Mutating a minibinder against the gliding motility lipoprotein GldH

The binder covered a patch of GldH, a Bacteroidota protein, where strands carrying both hydrophobic and charged side chains met several loops. It was a 65-residue minibinder, and each step mutated the running best. All structures and binding outcomes here came from computation, and none was measured.

Target sequence: MIGKKEKNMQNKLAVIFLIFSMSCNPDILYIDYNSIAGAWHKDSVQNFNFELNKNEKTRYSSFINLRINEDYIFNNIFLIVTIKDSINIVTIDTIEHKLADKYGNFLGRKRINIVDNSLLHEENISLDNKKKYFVSIEHAMRAINKVGGLELLEGVVDVGFKIEIAK

Starting binder: MKVYYFDYDDELYELHEGEEYADAVLVETYKDENGKEIYVIKLKTPDGKEFYMFMHRSRIIEVEE

In silico complex, binder last:
């Protein structure tokens, strides 16, 4: 059943991207993705930066967007998320998210050969509109002797960061 | 004798050490960056699929029998 791959996956990605743009959604103020080449090494920190140009009184929610494929063998993921401005560390969070049920079925939105997860990081946070923020995301899966070399986390296709206006 | 359990997705699992045929088997432990113990658990579904999860030791229930 698994193992069938189409040569034109890149063309289908462009079509999937267009479909997302048709959604009636909350105000997304920042979204970006880094593609993972091969496996996600623990030292391969995924970096993002953003500035906000909204009213100072607006509250925000942040998300880690994670796209995985069938090579991902875990029911959850541990992530370390760091947000800085130019001077200070704003937050450092170690977070856990469930990615599959007890039967091994992925919980995210299924696409062609990937599963798309939008994982809550923080809710109702205040950010200064006049600052540039830097985000670092790394995985915290460290078991190396029994499950096999988790310094290289297989099955992660894209790591993204999203900021929305809080509701 | 001590028996260990954990709850996952509305099901209570008995956690076994070194018993390859059990539904939930402790594979490895390590300490995270804050010194908290993490259990790596292999789950086997009724149809024979194997998956792994990471679980803080604090979520493991110990019962004296």

Step 1. F51R increased predicted affinity over the starting design and was kept. On binder strand 5, the phenylalanine had only rested against target G104. Arginine retained that contact, reached I73 and F106, and hydrogen-bonded to N75 and the backbone of Y72 and F74. Its long chain and polar tip probably suited a pocket offering both greasy side chains and backbone oxygens.

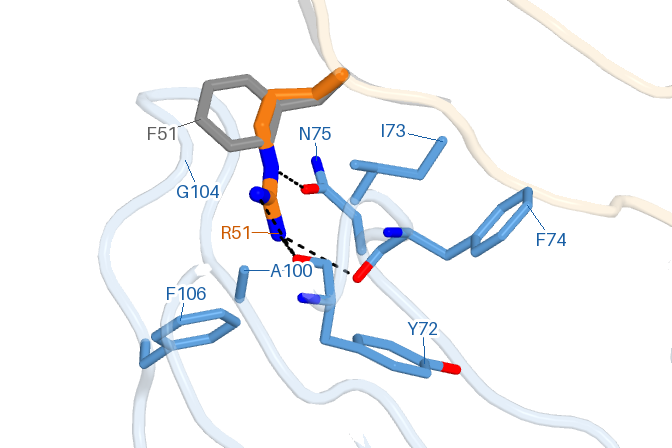
F51R beside target Y72, I73, F74, N75, A100, G104 and F106, with the old side chain gray, the new one orange and target residues blue. Each close-up shows one of several predicted models, with close polar atoms joined by dashes; a bond that most other predictions lack is treated as absent in the text.

Step 2. Y8M+E11D impaired modelled binding and was dropped. Binder Y8, on strand 1, had hydrogen-bonded to the target's A100 backbone, while E11, on strand 2, had formed a salt bridge with K102. Methionine, lacking a hydroxyl, lay against E96 and K98, and the shorter aspartate made no lasting contact. Binder D9 also lost its bond to the K102 backbone. Either mutation could have loosened this loop.

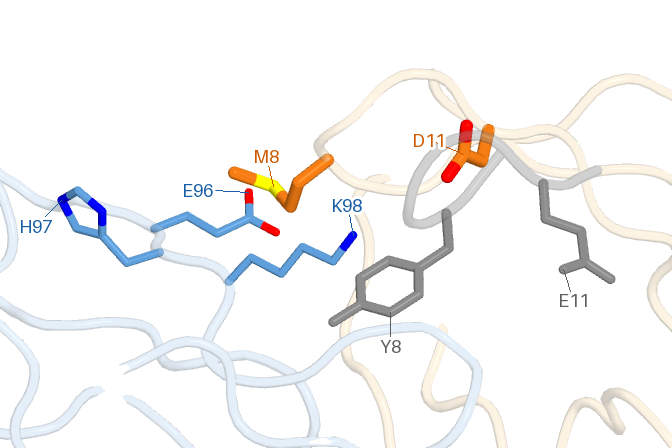
Y8M+E11D near target E96, H97 and K98, with the old binder laid onto the new pose.

Step 3. E28D was predicted to be strongly affinity-reducing. From binder strand 3, the glutamate had lain along target A143, I144 and N145, accepting backbone hydrogen bonds from the last two. The variant could not be placed reliably on the target. Since aspartate has the same charge but one methylene fewer, reach probably mattered here.

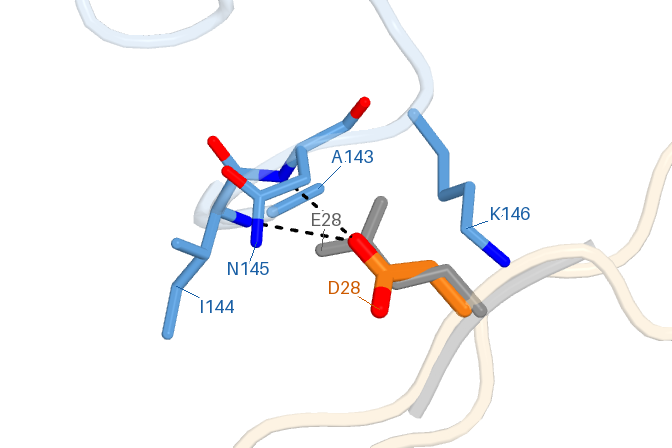
E28D beside target A143, I144, N145 and K146.

Step 4. The D9S+Y52Q variant performed far worse than the running best in the prediction. Binder loop residue D9 had paired with target K98 and bonded to the K102 backbone. Y52, on strand 5, had covered I73 and F74 while making backbone-to-backbone bonds with I73 and N75. With both the charge and the ring gone, no dependable complex emerged, and the two effects could not be separated.

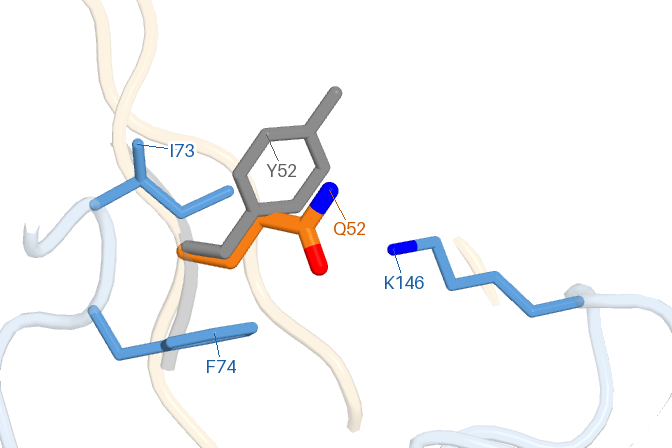
Y52Q with target I73, F74 and K146.

Step 5. D9R+T45E gave what was likely a far poorer binder. Binder D9 had sat by target K98, D101 and K102, and T45, on strand 4, against Y103. Arginine might have relieved repulsion from D101, but it put a positive charge near two lysines, while glutamate brought charge to an aromatic contact. The modelled pose was too uncertain to test either idea.

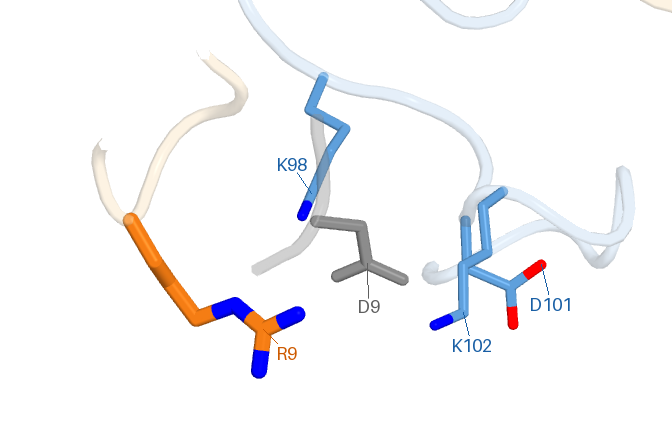
D9R near target K98, D101 and K102, with the variant laid onto the earlier design's pose.

Step 6. Predicted affinity fell sharply with Y30I. The binder's strand 3 tyrosine had spanned target R142, A143 and I144 and hydrogen-bonded to the R142 backbone. Isoleucine only touched R142, and binder Y8 traded its bond to A100 for one to E96. The long ring and its hydroxyl may have helped hold the whole binder in position.

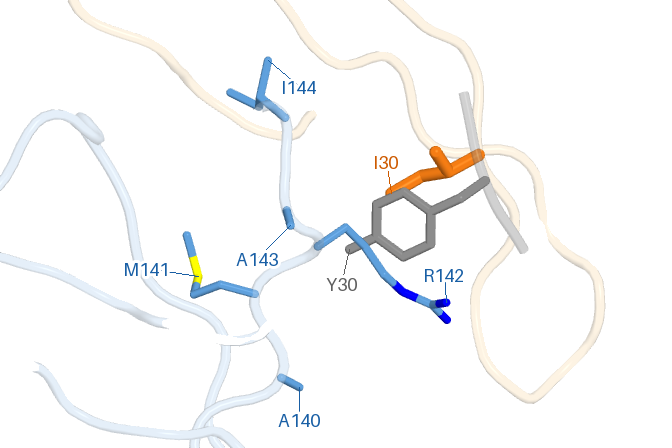
Y30I against target A140, M141, R142, A143 and I144.

Step 7. M53L+F54L improved modelled binding, and both strand 5 mutations joined R51 in the running best. Binder M53 had only grazed target F74, N75 and N76, whereas L53 settled against N76. L54 kept the phenylalanine's backbone bond to N76 and its hydrophobic contacts with F74, F78 and M141, but gave up A143 and L150. The leucines perhaps fitted more snugly, though neither was tested alone.

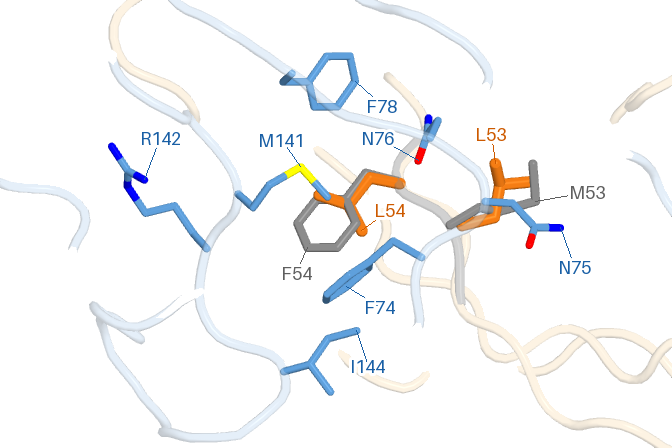
M53L+F54L among target F74, N75, N76, F78, M141, R142 and I144.

Step 8. Y30L+Y52L was strongly affinity-reducing in the model. In the running best, binder Y30 now bonded to the target's A140 backbone and leaned on R142, while Y52 still covered I73 and F74. The double mutant had no trustworthy placement. Leucine preserved hydrophobicity but lacked the flat ring and hydroxyl, which may have mattered at either site.

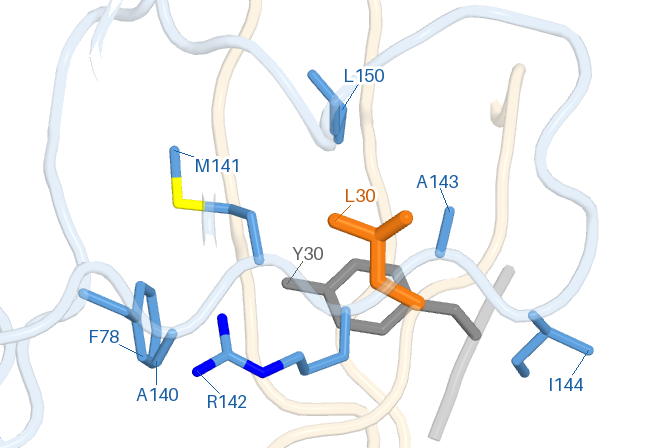
Y30L with target F78, A140, M141, R142, A143, I144 and L150.

Step 9. Against the target, K49R+Y52H was predicted to perform far worse than the running best. On binder strand 5, K49 had hardly reached target Y103, whereas arginine bonded to the Y103 and G104 backbone. H52 kept the tyrosine's backbone pairing and side-chain contacts and added I144, although binder E28 left A143. These contacts did not explain so large a drop.

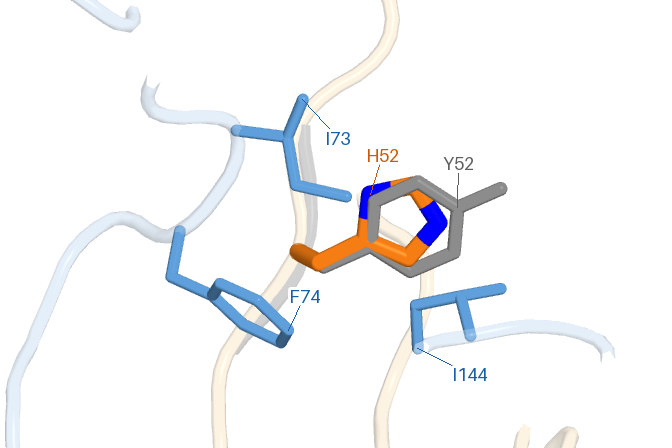
Y52H beside target I73, F74 and I144.

Step 10. V40T+R59Y likely made a much poorer binder. Position 40, on binder strand 4, stayed clear of the target with either side chain. Loop residue R59 had formed a salt bridge with target E96, which the neutral tyrosine merely brushed. Binder Y8 and D9 also lost their bonds to the target backbone. The missing charge pair was a plausible cause, though threonine might have disturbed the fold.

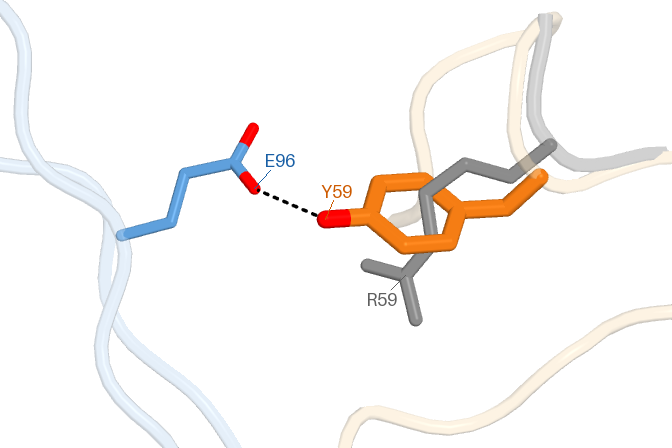
R59Y next to target E96.

Step 11. Computed affinity decreased greatly after P46V. Both residues at this binder loop position touched target Y103, but farther away Y8 moved from target N75 and A100 toward N76 and E96, and D9 lost its K102 backbone bond. Proline's rigid ring may have shaped the loop so that the rest of the binder sat properly.

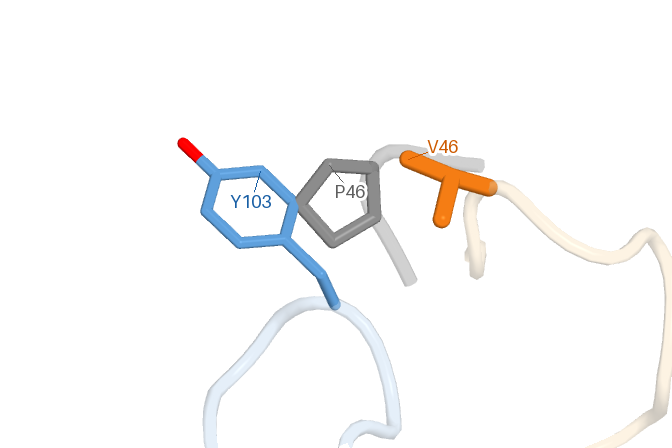
P46V at target Y103, with the old binder laid onto the new pose.

Step 12. The model showed severely impaired binding for E11F+L43A. Phenylalanine could not replace binder E11's salt bridge and scarcely met target K102. On strand 4, L43's faint contact with target N75 vanished with alanine. As in step 2, losing the K102 pairing accompanied a decline, but shrinking the leucine could also have left a gap within the binder.

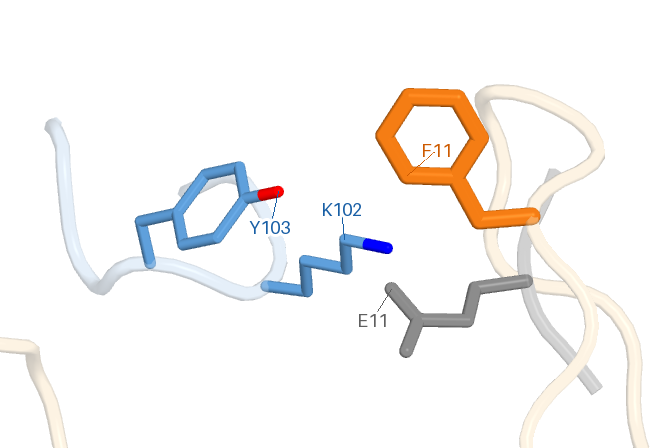
E11F near target K102 and Y103.

Step 13. E28D+T45N came out as strongly affinity-reducing in the prediction. Binder residue 28 shifted from target A143 to K146, and N45 only skimmed K102, Y103 and G104 where threonine had rested on Y103. Binder Y8 and D9 again lost their bonds to the target backbone. Given step 3, the aspartate alone might have been enough.

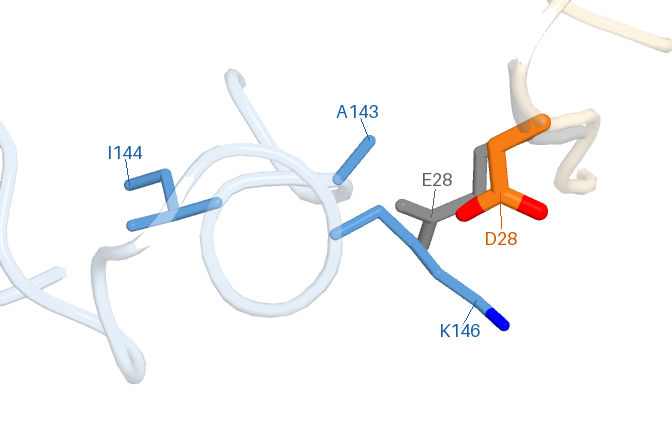
E28D with target A143, I144 and K146.

Step 14. The Y30F+L43Y variant was expected to bind far less well than the running best. Without its hydroxyl, binder residue 30 lost the bond to target A140 and hardly contacted the loop. Y43 gained hydrogen bonds to target N75 and the K102 backbone, but binder Y8 and D9 lost theirs to A100 and K102. The larger Y43 may have displaced existing contacts, so the missing hydroxyl was not the only suspect.

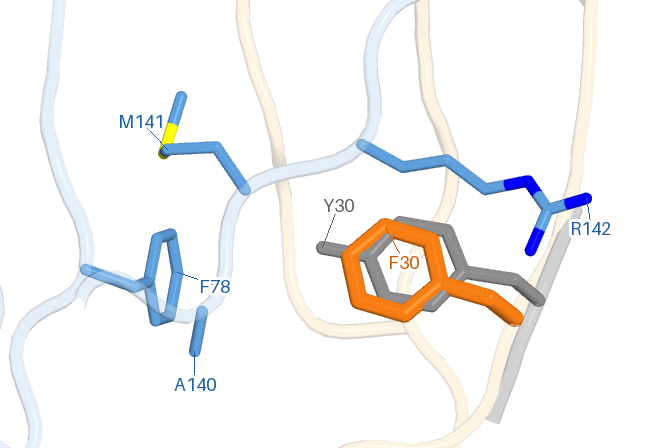
Y30F near target F78, A140, M141 and R142.

Step 15. V25E+E28D was likely a far poorer binder. Position 25, on binder strand 3, never engaged the target. D28 exchanged glutamate's contact with target A143 for hydrogen bonds to N145 and the I144 and N145 backbone, so the contacts offered no clear explanation. Aspartate could evidently reach this loop, perhaps only by pulling the binder out of its preferred position.

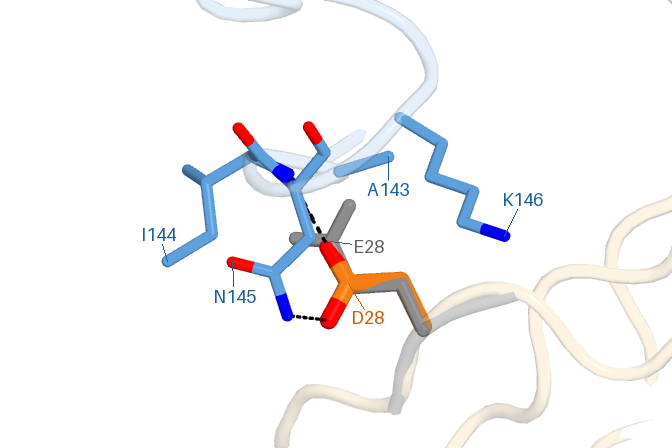
E28D alongside target A143, I144, N145 and K146.

Step 16. Predicted affinity rose with Y13F+I61K, and both were carried forward. Residue 13, on binder strand 2, only grazed target K102 before and after, and residue 61, on strand 6, stayed out of the interface. Binder D9 gained contact with target K98, while Y30 lost its bond to A140 and E33 left I80. The benefit was not evident from these contacts and may have been indirect.

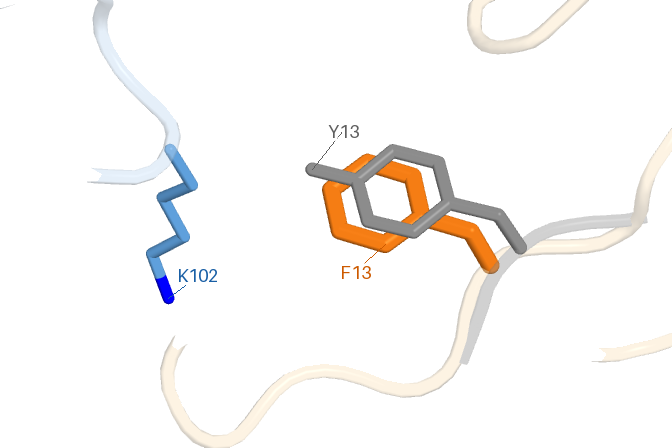
Y13F beside target K102.

Step 17. E28L+Y30W greatly impaired modelled binding. Binder E28 had been bonded to the backbone of target I144, N145 and K146, whereas leucine could only lean on K146. W30 still covered R142 and A143 but lacked the tyrosine's bond to the R142 backbone. Binder V27 and E33 also lost target K146 and T94, respectively. Hydrophobic bulk apparently did not replace polar anchoring on this loop.

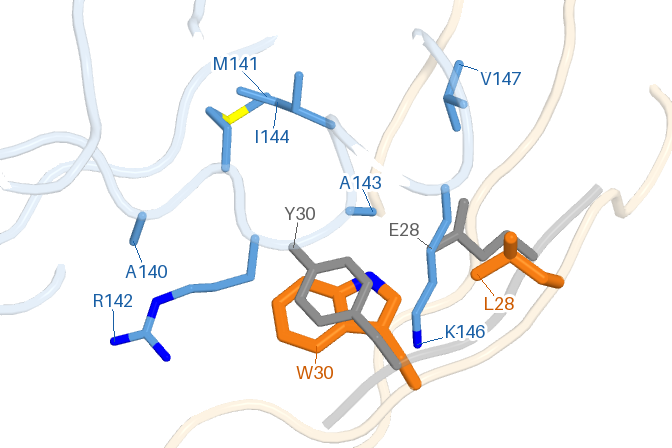
E28L+Y30W against target A140, M141, R142, A143, I144, K146 and V147.

The best design overall came from step 16 and carried Y13F+F51R+M53L+F54L+I61K. It was predicted to bind far better than the start, with a confidently modelled interface.

Final binder: MKVYYFDYDDELFELHEGEEYADAVLVETYKDENGKEIYVIKLKTPDGKERYLLMHRSRIKEVEE

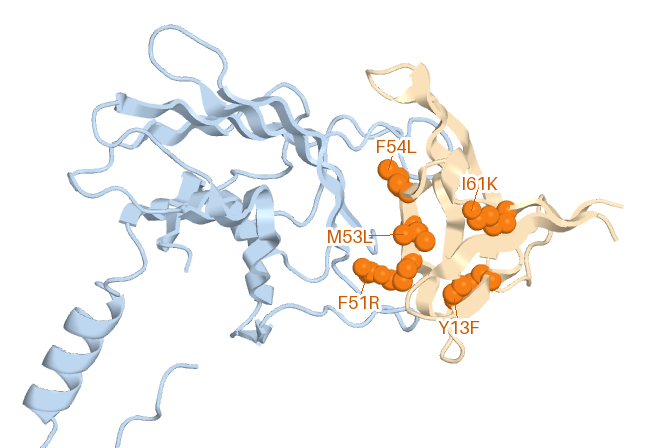
The final complex, with the target pale blue, the binder pale orange and side chains that differ from the start as orange spheres.

For this target, the predictions favored a central binder strand paired with the target backbone at I73, N75 and N76. That strand carried arginine at 51 for hydrogen bonds, tyrosine at 52 over target I73 and F74, leucine at 53 against N76, and leucine at 54 against F74, F78 and M141. On one flank, binder E28 and Y30 supplied long side chains with polar tips for the target's A140 to K146 loop. On the other, binder Y8 bonded to target A100, D9 and E11 paired with K98 and K102, R59 paired with E96, and T45 and P46 rested on Y103.

The predictions argued most directly against shortening binder E28, replacing Y30 with isoleucine or swapping P46 for valine, since each was tested alone. Removing the salt bridges or replacing Y52 also fared badly, though only alongside other mutations. Extra hydrogen bonds did not by themselves assure better predicted binding.